# Nanobody mutations at the interface with ribosomal protein bS18

The target was the bacterial small ribosomal subunit protein bS18.

Target sequence: MREFEGEGRGFGGSERGGRRRAKSLPADQFIDYKDAEFLKKFVTEQGRMLPQRLTGASAMQQREIKRAVRRARVLGLLP

Starting nanobody, numbered sequentially along the chain: DVQLVESGGGLVQAGGSLRLSCAASGFTFSNSNMYWGRQAPGKGREWVSGIEPDGSHTGYASSVKGRFTISRDNAKNTLYLQMNNLKPEDTALYYCAKLQDDDPNPPDYWGQGTQVTVSS

Predicted starting complex, target first:
Amino acid sequence: MREFEGEGRGFGGSERGGRRRAKSLPADQFIDYKDAEFLKKFVTEQGRMLPQRLTGASAMQQREIKRAVRRARVLGLLP
Amino acid sequence: DVQLVESGGGLVQAGGSLRLSCAASGFTFSNSNMYWGRQAPGKGREWVSGIEPDGSHTGYASSVKGRFTISRDNAKNTLYLQMNNLKPEDTALYYCAKLQDDDPNPPDYWGQGTQVTVSS
Repeated sequence: MREFEGEGRGFGGSERGGRRRAKSLPADQFIDYKDAEFLKKFVTEQGRMLPQRLTGASAMQQREIKRAVRRARVLGLLP
Repeated sequence: DVQLVESGGGLVQAGGSLRLSCAASGFTFSNSNMYWGRQAPGKGREWVSGIEPDGSHTGYASSVKGRFTISRDNAKNTLYLQMNNLKPEDTALYYCAKLQDDDPNPPDYWGQGTQVTVSS
């Protein structure tokens, strides 16, 4: 029996797995400009700040992270 | 208006020392994160050193660590960079800058710079 390799496994076909998801930061997440390992999660290898849809941050949290990243850089805590 | 005026640059032989100064006005200097940057001909701007408002934390680029020392005198509204054991690759326009980390995202303020030229 050739399984249904052609029809794409109809069972889960209603969901294409195309849901956009960003892991949400906890609402009480402390954002510390001295915590370089935490902040590195929000910047690319080139040092660009990730967009909000990829950080999972609220609008207020995104602004706090951006401030923390800029501050950390001028203090030499991040590249 | 924010003003940052650098001085103390010049021509120096390799191995020599210079002390740069940055006179600040038009803002509360003692509340501001400050940094030095430099730009060599044909290169992009490079962060050199930064300092917290009360001087409790300083940071340095790896290329200058151990040779350069940032400091500030909040009573005189002046930022300093002591540069020791200078190398030809330190040749650049050096500028001080005031970090702007408020939202919306305004540009940092920076001075016109002071030229440092290190000869062999």

All structures and changes in binding described here were computed predictions, and none was checked by measurement.

## CDR2 and the target around Leu75

Round 1 tested G59R. Predicted verdict: a large loss against the starting design, which remained the baseline. The binder's Gly59, in CDR2, only grazed the target's Leu75, and with arginine there the complex could not be modelled reliably. A long, charged side chain probably had no room where glycine carried just a hydrogen.

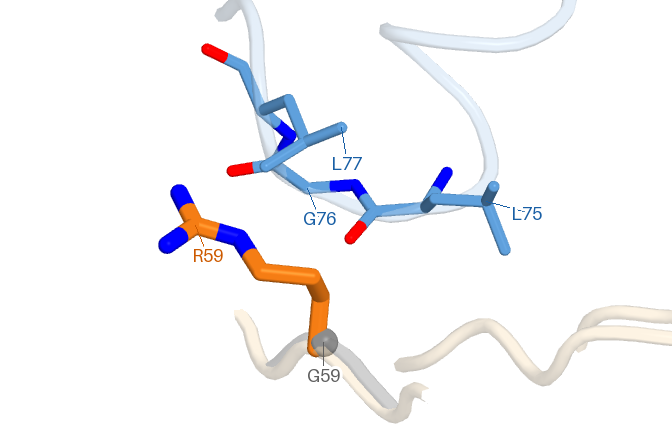
G59R laid onto the baseline pose near target Leu75, Gly76 and Leu77, with the old residue in gray, the new one in orange and the target's residues in blue. These views use one predicted model apiece and draw its polar contacts as dashes; the text counts only contacts that most of the models share.

With T58H in round 2, predicted binding deteriorated versus the baseline. The binder's Thr58 had only marginal contact with target Leu75, and the histidine variant gave no dependable binding geometry. So light a contact did not explain the loss.

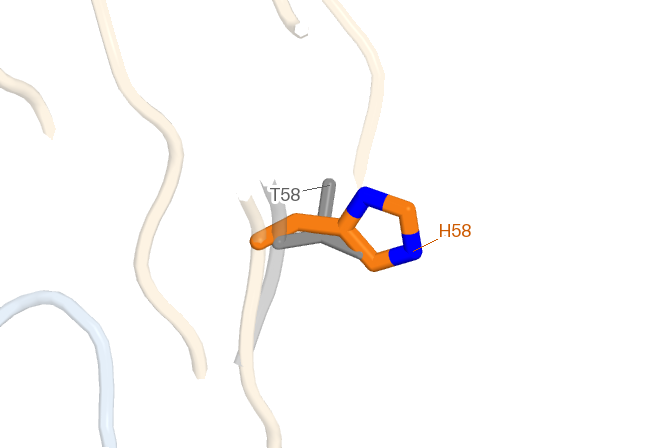
T58H laid onto the baseline pose, with no target residue near enough to draw.

When the binder acquired G50N in round 3, the complex was predicted to be far less stable. Gly50 of CDR2 sat at the edge of contact with target Val74 and Leu75, and the asparagine variant could not be placed with confidence. Its amide may have crowded these two nonpolar residues.

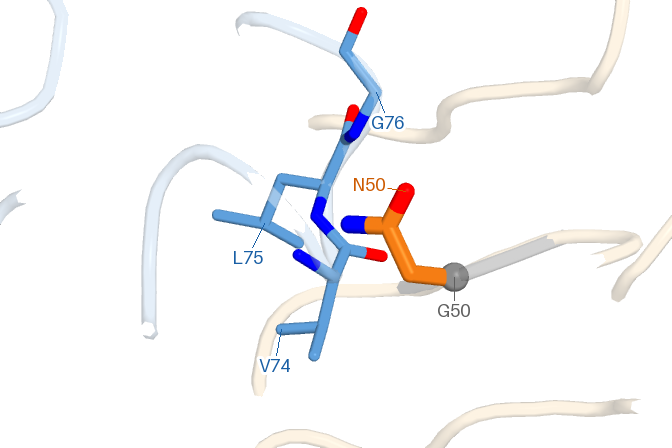
G50N laid onto the baseline pose beside target Val74, Leu75 and Gly76.

Round 4 tested E52A, and the computed verdict was neutral, so Glu52 stayed. This CDR2 glutamate hydrogen-bonded to target Tyr33 and rested against Leu75. Alanine kept the Leu75 contact but gave up the hydrogen bond, while the binder's His57 lost its own packing against Leu75. The bond to Tyr33 apparently added little, as often happens when water can satisfy the same polar groups.

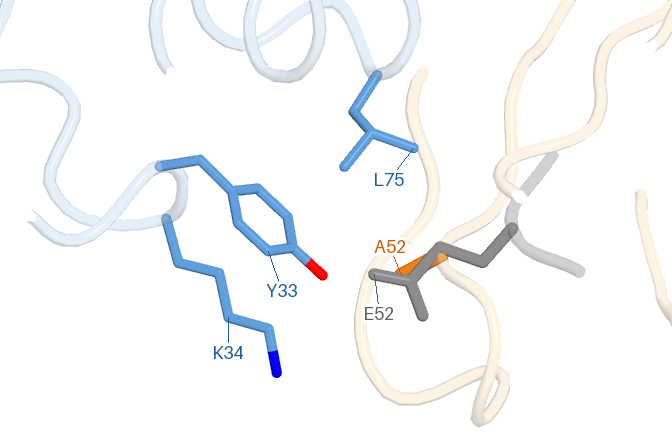
E52A with target Tyr33, Lys34 and Leu75.

With G50Y in round 5, predicted binding fell far below the baseline. Where glycine had just brushed target Val74 and Leu75, tyrosine left no trustworthy model of the complex. An aromatic ring can suit a nonpolar patch, but it needs space. Together with the asparagine result, this suggested that binder position 50 had very little.

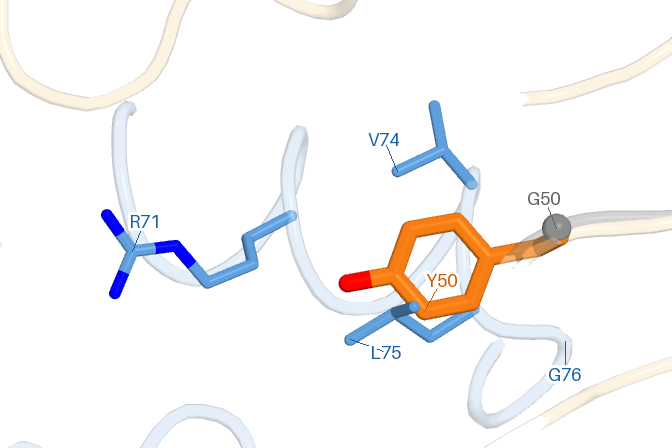
G50Y laid onto the baseline pose near target Arg71, Val74, Leu75 and Gly76.

## CDR3 and the target's Arg70

Once the binder took on P106L in round 6, the modelled complex was more stable, and this variant became the baseline. Pro106 in CDR3 had hardly reached target Arg70, whereas Leu106 hydrogen-bonded to it through its backbone. Nearby, the backbone of binder Asp101 gained a hydrogen bond to target Arg67, and binder Pro104 settled against target Arg63 and Lys66.

In exchange, binder Asp103 lost its packing and salt bridge with Arg63, and binder Asn105 lost its hydrogen bond to Arg70. Proline restricts backbone geometry, so replacing it plausibly let the loop lie differently along this positively charged helix. The leucine side chain itself showed no packing against the target.

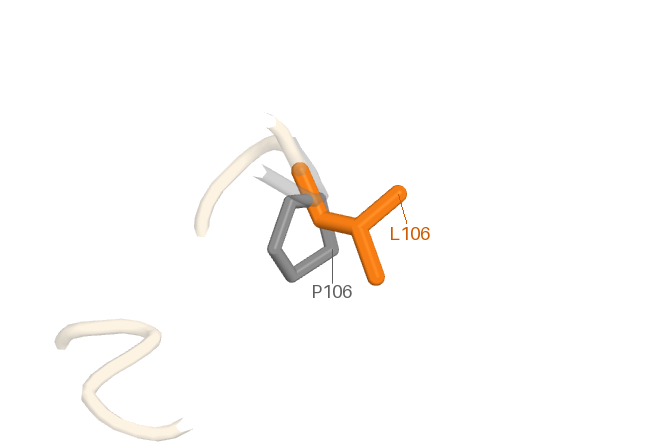
P106L, with no target residue near enough to draw.

Round 7 tested L106D. Predicted verdict: a loss, so Leu106 was kept. Aspartate made no persistent contact with the target, which removed the backbone bond to Arg70, and binder His57 also came away from target Leu77. Simply being rid of proline therefore seemed insufficient, and a negative charge brought no automatic benefit near a basic helix. Leucine may have supported a loop shape that neither alternative did.

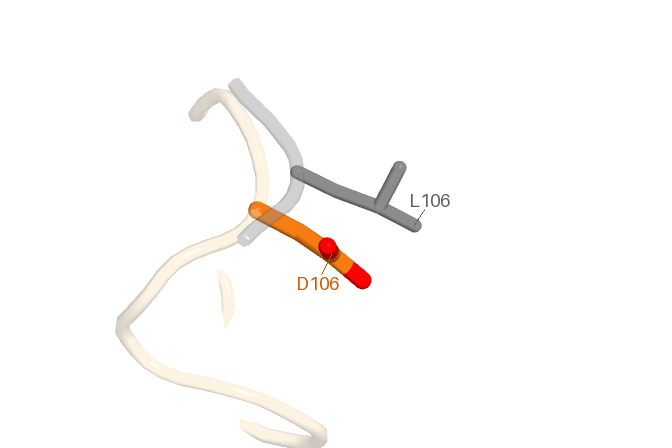
L106D with the old binder laid onto the new pose and no target residue near enough to draw.

With Q100R in round 8, computed binding deteriorated sharply. In this baseline, Gln100 of CDR3 only skimmed target Arg70, and the arginine variant had no convincing placement. Repulsion from the arginine-rich helix was a reasonable suspect, though added bulk could also have mattered.

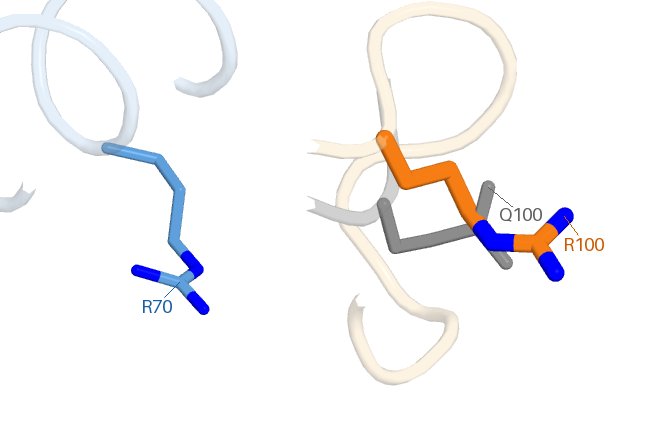
Q100R with target Arg70.

## CDR1 and CDR2 along Val74 to Leu77 of the target

Giving the binder G59I in round 9 made the predicted complex much less stable. Glycine's faint contact with target Leu75 gave way to a complex that could not be modelled with confidence. A charged and a hydrophobic side chain had now both fared badly here, pointing to size or to a backbone shape that needs glycine.

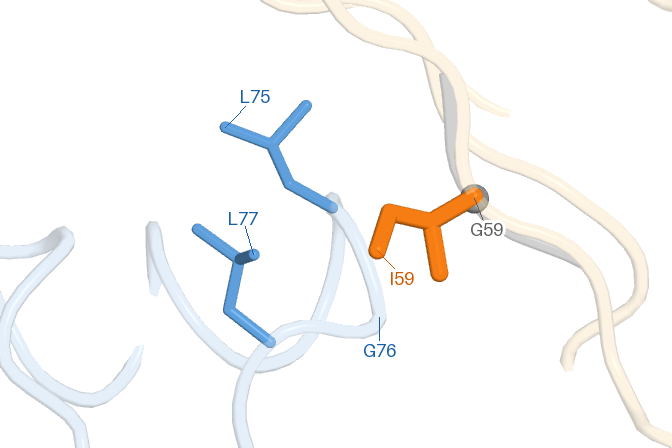
G59I laid onto the baseline pose near target Leu75, Gly76 and Leu77.

Round 10 tested Y35F. The computed verdict was a gain, and Phe35 joined Leu106 in the baseline. This CDR1 residue pressed against target Val74 both before and after, so the contacts alone did not account for the improvement. One possibility was that removing the hydroxyl spared the cost of burying a polar group beside valine.

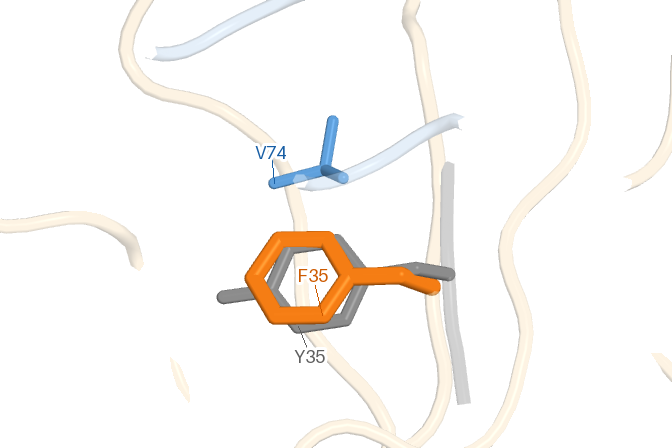
Y35F with target Val74.

With H57D in round 11, predicted binding dropped steeply from the baseline. His57 in CDR2 had hydrogen-bonded to the backbone of target Leu75 and lain against Leu75 and Leu77. Aspartate kept only a trace of contact with Leu75. Over in CDR3, Asp101 lost its salt bridge to target Arg71 and Asp102 its backbone bond to target Arg67. A short carboxylate was probably a poor substitute for a ring that can both cover leucines and donate a hydrogen bond.

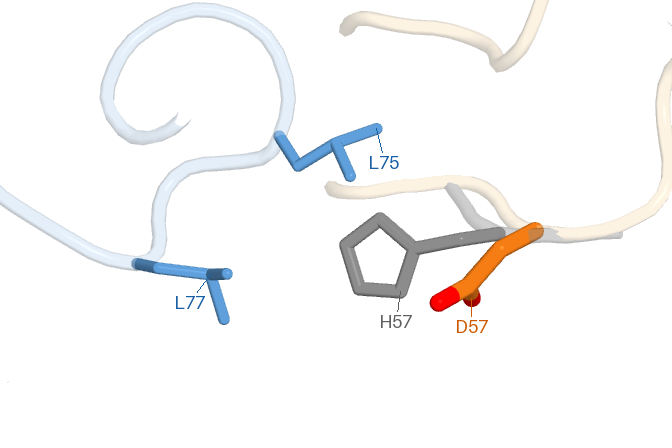
H57D with target Leu75 and Leu77.

## Around the target's Arg70, Lys34 and Arg63

With the binder carrying D108W in round 12, the complex was expected to be far less stable. Asp108 in CDR3 had formed a salt bridge with target Arg70, and no reliable arrangement emerged for tryptophan. The mutation removed a charge and added a large ring at once, so either could have contributed.

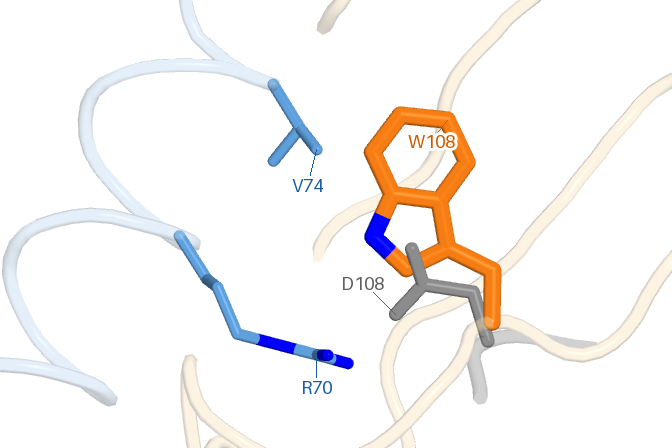
D108W laid onto the baseline pose near target Arg70 and Val74.

Round 13 tested H57R. Predicted verdict: a loss. Arginine gave up histidine's hydrogen bond and both leucine contacts, and instead lay against target Lys34, bringing two positive charges together. Binder Glu52 gained packing against target Tyr33, which evidently did not compensate. Both replacements of His57 had lost the same interactions, suggesting that its fit to Leu75 and Leu77 was what counted.

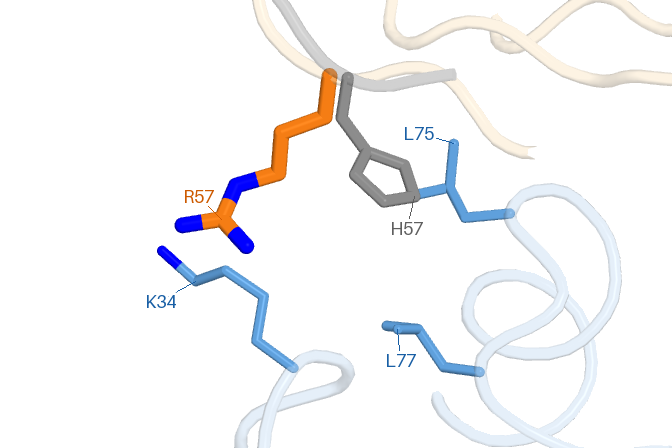
H57R with target Lys34, Leu75 and Leu77.

With D103T in round 14, modelled binding was far weaker than the baseline. The salt bridge from Asp103 in CDR3 to target Arg63, lost in round 6, was present again in this baseline, and threonine held no lasting contact. Binder Asp102 also lost its backbone bond to target Arg67, and binder Pro104 lifted off Lys66 and Arg67. A regained backbone bond from binder Gln100 to target Arg70 did not make up for this. The aspartate may have helped position the whole loop tip.

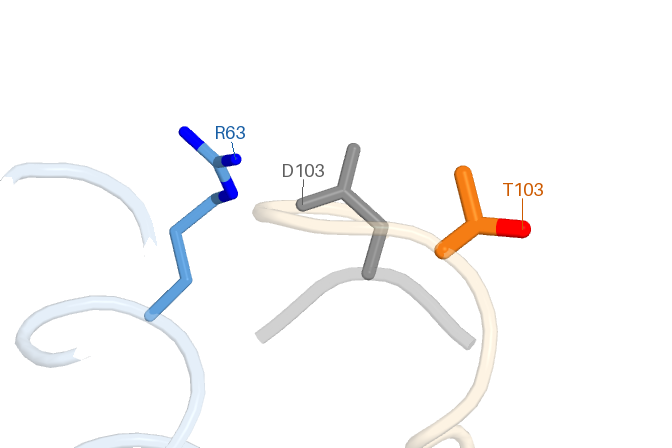
D103T with target Arg63.

## CDR1 and CDR2 facing the target's Tyr33, Arg71 and Leu75

When the binder acquired E52N in round 15, the complex was predicted to be about as stable as before, and Glu52 was retained. Like alanine, asparagine stayed against target Leu75 but dropped the hydrogen bond to target Tyr33, again implying that this bond was dispensable.

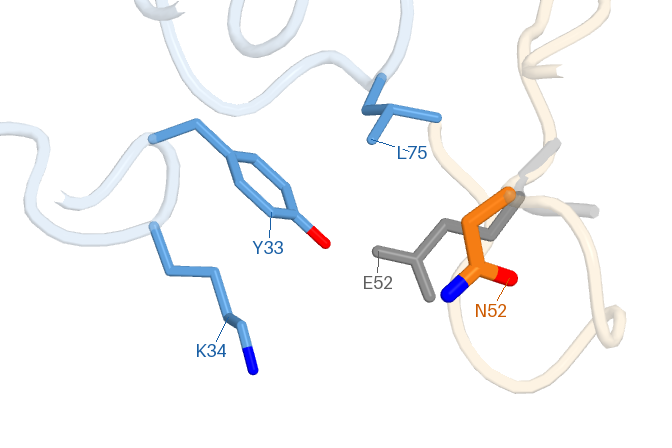
E52N with target Tyr33, Lys34 and Leu75.

Round 16 tested N33V. The predicted verdict was a gain, and the mutation was carried forward. The binder's Asn33, in CDR1, had scarcely met target Arg71 and Leu75, while valine nestled against both. Arg71 switched its salt bridge from binder Asp101 to binder Glu52, which also gained packing against target Tyr33. A compact hydrophobic side chain likely suited the leucine and the arginine's aliphatic stem better than an amide did.

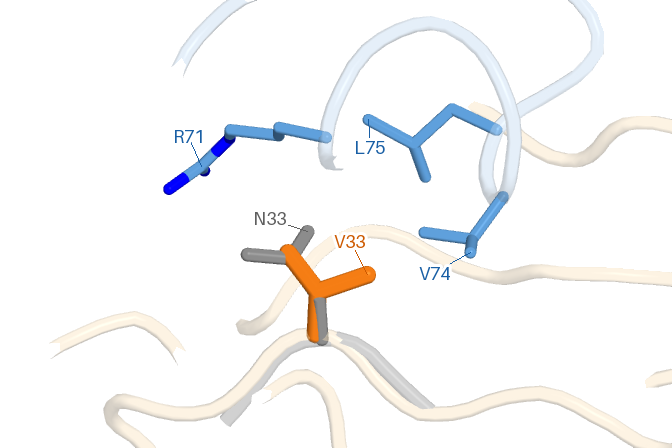
N33V with target Arg71, Val74 and Leu75.

With G50S in round 17, predicted binding deteriorated greatly, so Gly50 stayed. Serine made closer contacts than glycine, hydrogen-bonding to the backbone of target Val74 and packing against Val74 and Leu75. However, the binder's framework Trp47 lost its packing against those same residues. Even this small side chain seemed to gain its contacts at the expense of a more valuable neighbor.

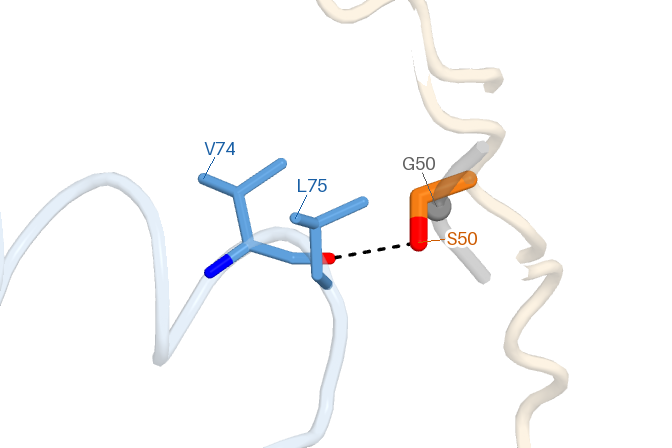
G50S with target Val74 and Leu75.

## The whole interface

The best design of the series carried N33V+Y35F+P106L. It was predicted to bind far better than the start, with a confidently modelled interface.

Final sequence: DVQLVESGGGLVQAGGSLRLSCAASGFTFSNSVMFWGRQAPGKGREWVSGIEPDGSHTGYASSVKGRFTISRDNAKNTLYLQMNNLKPEDTALYYCAKLQDDDPNLPDYWGQGTQVTVSS

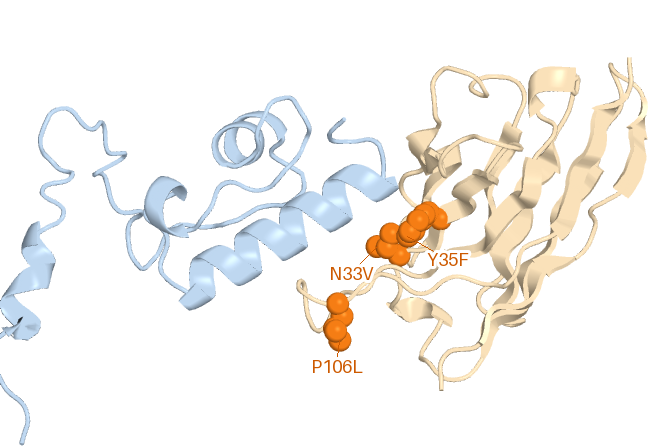
The final complex, with the target in pale blue, the binder in pale orange and the side chains changed by N33V+Y35F+P106L as orange spheres.

Around the target's Val74 to Leu77, the predictions favored a snug, largely nonpolar binder surface: valine at 33, phenylalanine at 35, Trp47 and Leu99, with Trp47 and His57 also hydrogen-bonding to the target's backbone. Position 52 tolerated alanine and asparagine, though both were tried before its salt bridge to target Arg71 appeared.

Along the target's basic helix, they favored an acidic CDR3 that bonded through its backbone, with Asp108 paired to Arg70, Pro104 lying against the helix and leucine at 106. Asp103 was also worth keeping, although its bridge to Arg63 came and went and was absent from the final model.

The predictions argued against adding side chains at binder Gly50 or Gly59, replacing His57, putting histidine at 58 or aspartate at 106, removing the acids at 103 or 108, and placing arginine beside the target's own positive charges.